Client: What is the target, and where does the binder sit?

Consultant: It is a Ruminococcus cell surface protein, possibly a single domain of it. An 89-residue minibinder lies across loops that mix charged side chains with aromatic rings. All structures and binding outcomes here are computed, not measured.

Client: The target sequence is: MNELQDQRGVLKRYKDEKGVTEIFIPDNVGIIDEGAFCDCTNLVRILVPDTVQVISDTAFSGCENLKCIALPESTIRVGWYAFRGCRSLKDLTIPSTLKEIGKYAFAGCDCLSKVKVTHDDKVYEFNLRGELDNERWQKIRHSLSSIGKDIAS

The starting binder is: MSLFKTEVTIPANRPSDVRNLPGIEVREQDGNYVLTVTLASEELAERFARMVAHLDDIEMAIELAKDYIARGERGEYSSAAEVRRLNNQ

Backbone model:
Amino acid sequence: MNELQDQRGVLKRYKDEKGVTEIFIPDNVGIIDEGAFCDCTNLVRILVPDTVQVISDTAFSGCENLKCIALPESTIRVGWYAFRGCRSLKDLTIPSTLKEIGKYAFAGCDCLSKVKVTHDDKVYEFNLRGELDNERWQKIRHSLSSIGKDIAS
Amino acid sequence: MSLFKTEVTIPANRPSDVRNLPGIEVREQDGNYVLTVTLASEELAERFARMVAHLDDIEMAIELAKDYIARGERGEYSSAAEVRRLNNQ
Repeated sequence: MNELQDQRGVLKRYKDEKGVTEIFIPDNVGIIDEGAFCDCTNLVRILVPDTVQVISDTAFSGCENLKCIALPESTIRVGWYAFRGCRSLKDLTIPSTLKEIGKYAFAGCDCLSKVKVTHDDKVYEFNLRGELDNERWQKIRHSLSSIGKDIAS
Repeated sequence: MSLFKTEVTIPANRPSDVRNLPGIEVREQDGNYVLTVTLASEELAERFARMVAHLDDIEMAIELAKDYIARGERGEYSSAAEVRRLNNQ
């Protein structure tokens, strides 16, 4: 009986390089680890493959020029401070299957006034009045779970 | 018996009423808080240390320390273990 879980592809640290503003995370990565992109101020855009399950604590903290990120359907956790200080972030897409947003994950995201949520192959937009936190996220998820109950047929 | 201590320093930017908790010791030294956290594994200690390097709020650091201690109590030392927990909710 094989009990081994395949946990390969932990991205522990990316070295920020001048002139590299767009990064494609390799599709063997399942976990973007703590601080992996911390203070990567050259990054503007990052492509997250559909293998990534966890955006760990502080993973993108201080990515002050990051403008957009879309989390795949596989992502179930965004850690504490994960996007702290991403002051240019304005285009955020997250899947409705995301189970947990850590405290202060989006603290200092001064340009983030709405979030796009993928749910059942559709995209919904929610205006944010204040920081996107786990409490607000669970309310958004709950509202999406009720969309088809009274009008689906 | 295999407990791992990690020590981190956080600026004392604001007055705070902090005190020791199980597995969490706080001292004030040279205008900083010195936080010592006892964790269940070396992996948790390394993860905690990397994460708190970005914190400047002792109350937040203590909340995160409590969370990492709770992860240790659940045997959740790695991100893979966290995935298993969330998938079982």

If we change serine 79 to valine, does the binder hold on any differently?

Consultant: Not really; predicted binding is about the same. In the binder's third helix, Ser79 rests against target Ile31. Valine also reaches target Val54, to no evident benefit, so serine stays.

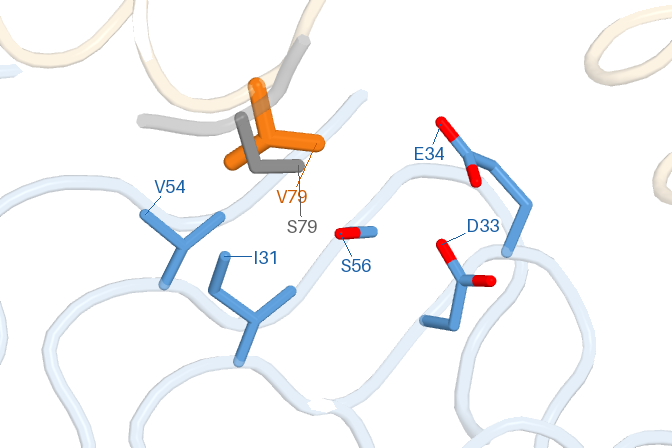
Serine 79 to valine near target Ile31 and Val54, with the old side chain gray, the new one orange and target residues blue. Dashes in these pictures mark polar contacts in a single prediction; the text goes by what most predictions agree on, which may be fewer bonds.

Client: What does aspartate 67 to glutamate do to affinity?

Consultant: It raises predicted affinity. Asp67, in the binder's second helix, only grazes target Trp80, whereas glutamate lies against it, probably thanks to its extra methylene. This candidate becomes the best design so far.

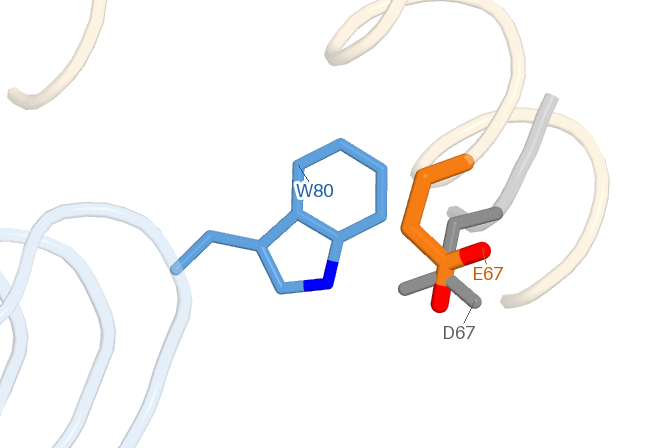
Aspartate 67 to glutamate, with target Trp80.

Client: Does arginine 85 to tyrosine weaken or strengthen the association?

Consultant: Neither, in the prediction, so arginine stays. On the third helix, it forms a salt bridge with target Glu100 but sits near the target's positive Arg77. Tyrosine merely brushes Arg77, so losing both an attraction and a repulsion may even out.

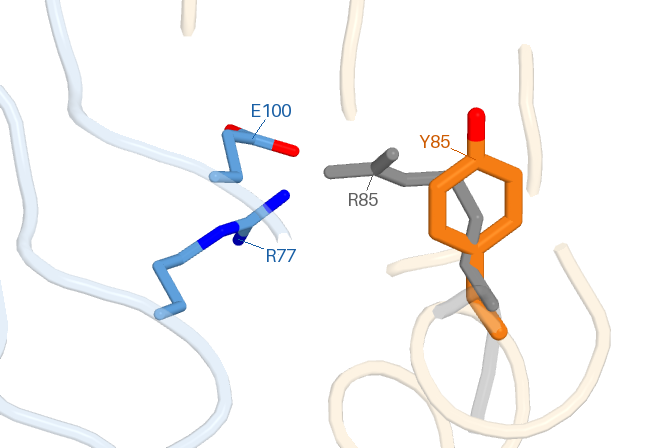
Arginine 85 to tyrosine, with target Arg77 and Glu100.

Client: What would you anticipate from glutamate 67 to leucine?

Consultant: A large decline in predicted binding. Leucine still meets target Trp80, so touching that ring is apparently not enough. Contacts vanish elsewhere, including the salt bridge from binder Arg50 to target Glu34, but the local packing doesn't explain the drop. Glutamate stays.

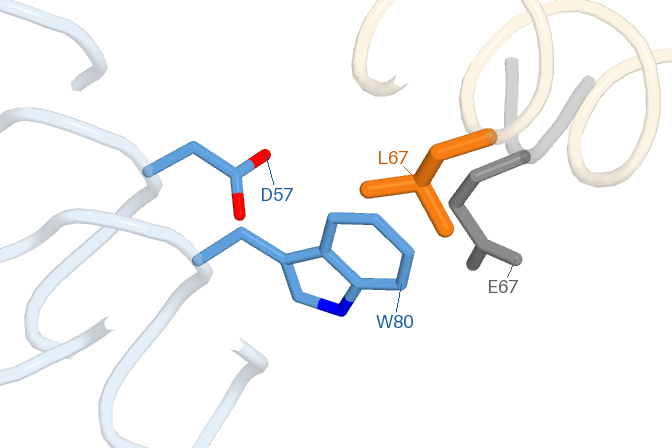
Glutamate 67 to leucine, with target Asp57 and Trp80.

Client: If we change leucine 86 to tryptophan, is the hold any different?

Consultant: Yes, the modelled hold loosens. Either third-helix residue nestles against target Ile76, Arg77, Lys99 and Glu100, with a backbone hydrogen bond to Lys99. The bulkier ring may displace its neighbours, since binder Val83 loses target Ile76 and binder Arg85 loses its salt bridge. Leucine remains.

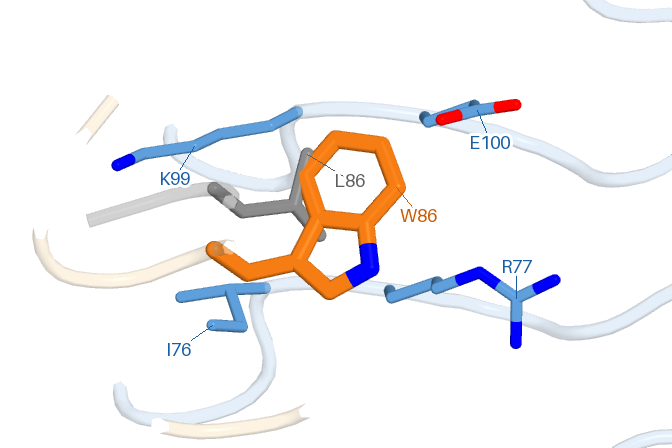
Leucine 86 to tryptophan, with target Ile76, Arg77, Lys99 and Glu100.

Client: How does methionine 51 to arginine affect affinity?

Consultant: It sharply reduces predicted affinity and is dropped. Met51, in the binder's first helix, lies against target Asp57 and Thr58. With arginine, no reliable bound arrangement emerges, so crowding by the long, charged side chain is only a guess.

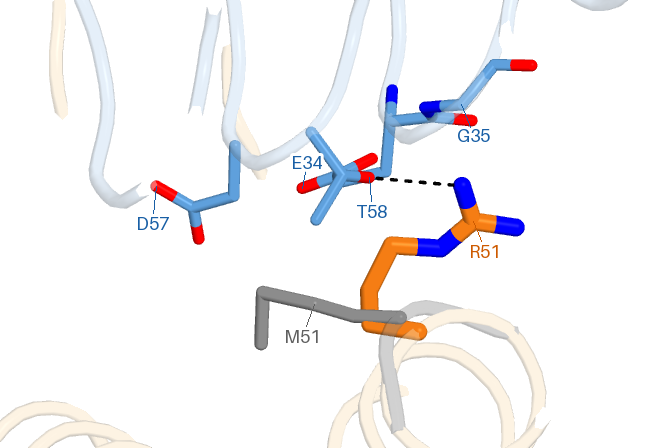
Methionine 51 to arginine, with target Glu34, Asp57 and Thr58.

Client: Does alanine 80 to glutamate strengthen or weaken binding?

Consultant: It is predicted to do neither. This third-helix alanine hardly reaches target Ile31, and glutamate leans on target Gln5 instead. The exchange seems unimportant, and alanine stays.

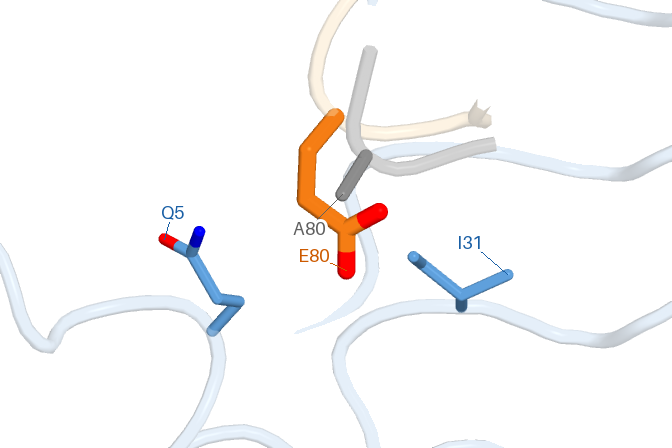
Alanine 80 to glutamate, with target Gln5 and Ile31.

Client: What would you expect from glutamate 63 to isoleucine together with glutamate 82 to tryptophan?

Consultant: A decline in computed binding. On the second helix, Ile63 trades a salt bridge with target Lys103 for contact with target Trp80, Tyr81 and Tyr104. On the third, Trp82 still touches target Arg77 but gives up the salt bridge to it. Nonpolar contact may not repay the lost charge pairs, though neither change can be blamed alone. Both are dropped.

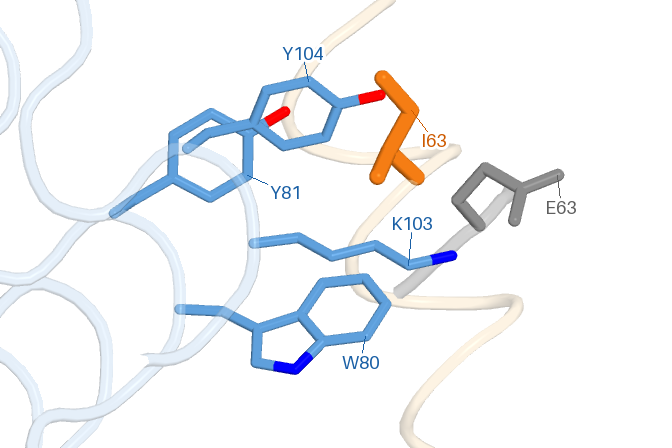
Glutamate 63 to isoleucine, with target Trp80, Tyr81, Lys103 and Tyr104.

Client: With methionine 60 to tyrosine, does the binder hold on differently?

Consultant: Yes, it is predicted to hold less well. Met60, in the binder's second helix, sits against target Tyr81 and Arg84. Tyrosine keeps both and adds a backbone hydrogen bond to Tyr81, so the contacts don't explain the loss. Methionine stays.

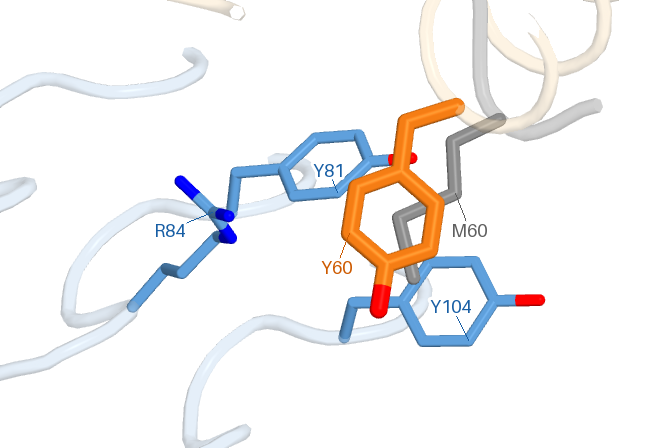
Methionine 60 to tyrosine, with target Tyr81, Arg84 and Tyr104.

Client: What do arginine 85 to glutamate and asparagine 87 to aspartate jointly do to affinity?

Consultant: They reduce predicted affinity. Binder position 85 loses its salt bridge to target Glu100 and finds no lasting partner, while 87 still only skims target Gln53, Ile76 and Lys99. Extra negative charge near Glu100 may unsettle the third helix, but the two effects can't be separated. Neither change is kept.

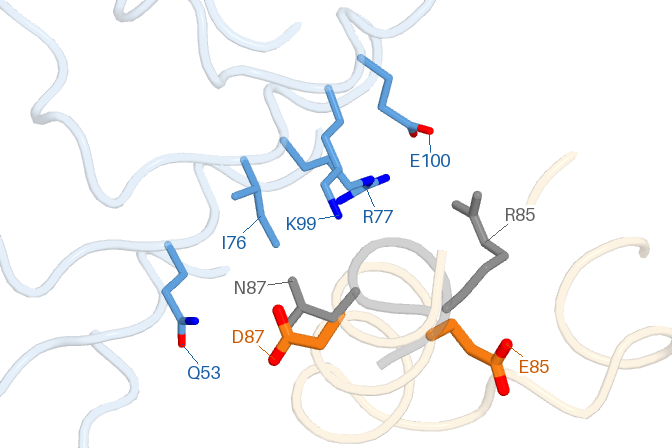
Arginine 85 to glutamate and asparagine 87 to aspartate, with target Arg77, Lys99 and Glu100.

Client: Does methionine 60 to tryptophan weaken or strengthen the association?

Consultant: It weakens the modelled association, although target Tyr81 and Arg84 remain in contact. As tyrosine also fares worse, flexible methionine may fit here better than a large, rigid ring, and it stays.

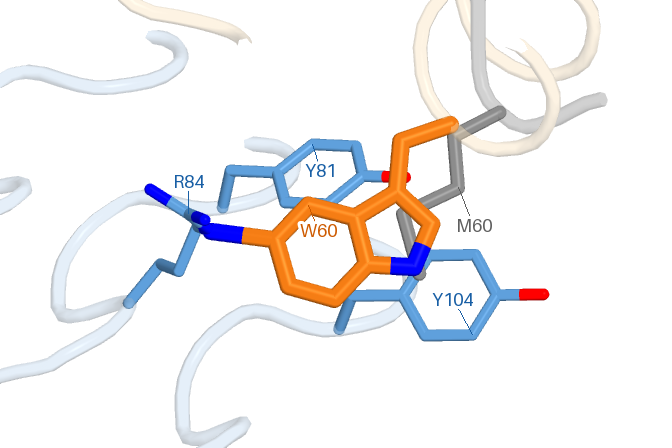
Methionine 60 to tryptophan, with target Tyr81, Arg84 and Tyr104.

Client: What do you anticipate for methionine 51 to threonine plus leucine 55 to tryptophan?

Consultant: Essentially no difference in predicted binding. Threonine keeps target Thr58 but loses target Asp57. In the binder loop after the first helix, Leu55 scarcely meets target Tyr81, while tryptophan presses on both Tyr81 and Thr58. The changes could be neutral or could cancel; neither carries forward.

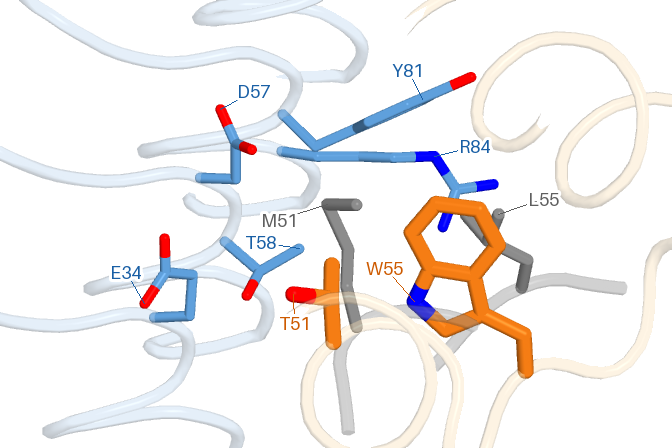
Methionine 51 to threonine and leucine 55 to tryptophan, with target Asp57, Thr58 and Tyr81.

Client: If we change leucine 64 to phenylalanine, does the grip differ?

Consultant: Not really, by prediction. Both second-helix residues lie against target Trp80 and Tyr81. Phenylalanine gains target Asp57 as binder Met51 loses it, perhaps an even trade. Leucine remains.

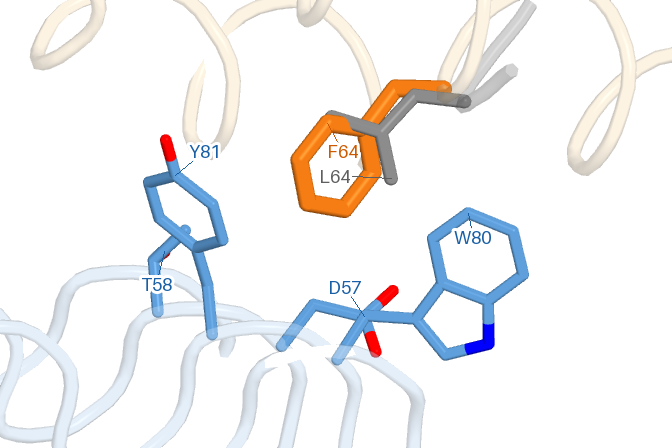
Leucine 64 to phenylalanine, with target Asp57, Trp80 and Tyr81.

Client: What happens to affinity with glutamate 28 to arginine and methionine 51 to asparagine?

Consultant: Predicted affinity rises greatly. Binder Asn51 leaves target Asp57, touches target Glu34 and adds a hydrogen bond to the existing contact with target Thr58. A shorter, polar side chain plausibly suits this polar patch. Position 28, on the binder's second strand, has no stable target contact before or after, but its charge reversal could still matter. Both changes join Glu67 in the best design so far.

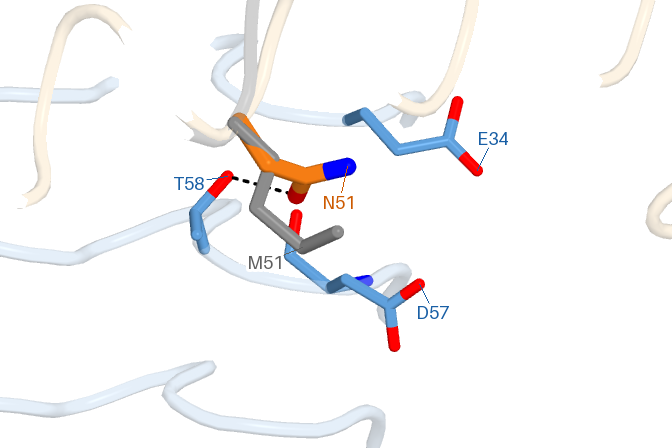
Methionine 51 to asparagine, with target Glu34, Asp57 and Thr58.

Client: Is the association weaker or stronger with methionine 60 to arginine?

Consultant: Weaker, in the prediction. Arginine still touches target Tyr81, but loses the backbone hydrogen bond that methionine now makes there. Packing against target Arg84 gives way to two nearby positive charges, which probably repel. Methionine stays.

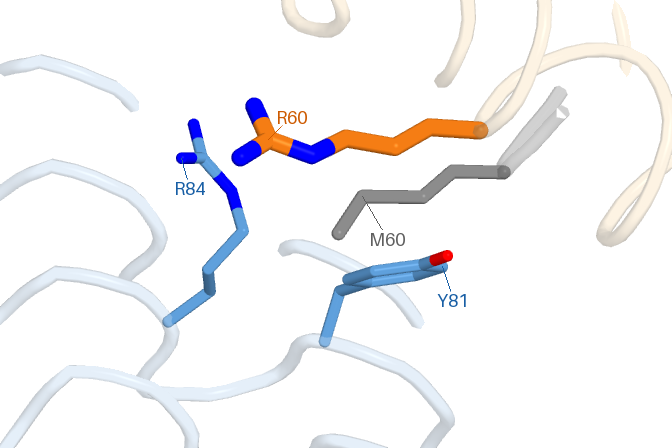
Methionine 60 to arginine, with target Tyr81 and Arg84.

Client: What outcome would you expect from asparagine 51 to glycine?

Consultant: An improvement in predicted binding, so glycine is kept. It gives up asparagine's packing against target Glu34 and Thr58 but hydrogen bonds to Thr58 through the backbone. Binder His54 gains packing and a hydrogen bond with target Arg13, and the binder's own Asp57 forms a salt bridge with target Arg84. Removing the side chain may let the adjoining loop settle closer.

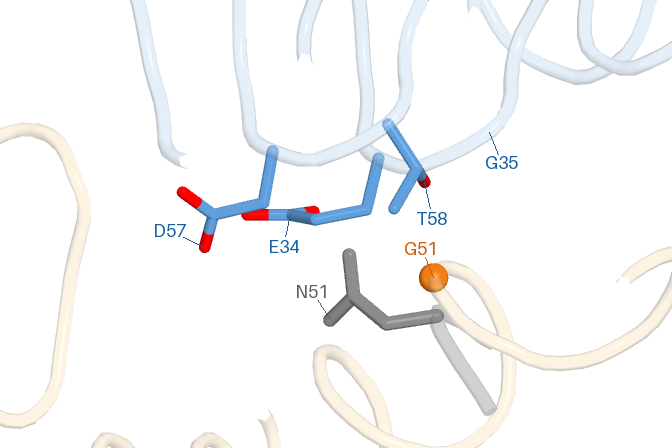
Asparagine 51 to glycine, with target Glu34, Gly35, Asp57 and Thr58.

Client: Which candidate is best overall?

Consultant: The one combining glutamate 28 to arginine, methionine 51 to glycine and aspartate 67 to glutamate. It is predicted to bind far better than the start, with a confidently modelled interface. Its sequence is: MSLFKTEVTIPANRPSDVRNLPGIEVRRQDGNYVLTVTLASEELAERFARGVAHLDDIEMAIELAKEYIARGERGEYSSAAEVRRLNNQ

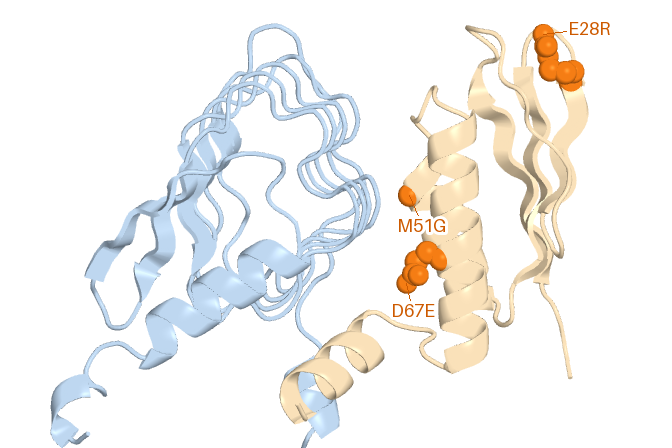
The final complex, with the target pale blue, the binder pale orange and side chains that differ from the start as orange spheres.

Client: So what does this target want from a binder?

Consultant: In the first helix, the predictions favor glycine at 51, beside target Thr58. The best design also pairs binder Arg47 and Arg50 with the target's acidic Asp33 and Glu34 patch, while binder His54 and Asp57 engage target Arg13 and Arg84, though no candidate varies those four binder positions.

In the second helix, they favor flexible Met60, leucine or phenylalanine at 64, and Glu67 over the target's Trp80 and Tyr81 patch, with binder Tyr68 and Arg71 bonding to target Asp57. In the third, they favor moderately sized Leu86 among target Ile76, Arg77, Lys99 and Glu100, with binder Glu82 pairing with Arg77.

They disfavor arginine at 51, large rings or arginine at 60, leucine at 67 and tryptophan at 86. They also argue against making 63 and 82 hydrophobic together, or 85 and 87 acidic together. Added contact alone does not reliably improve predicted binding.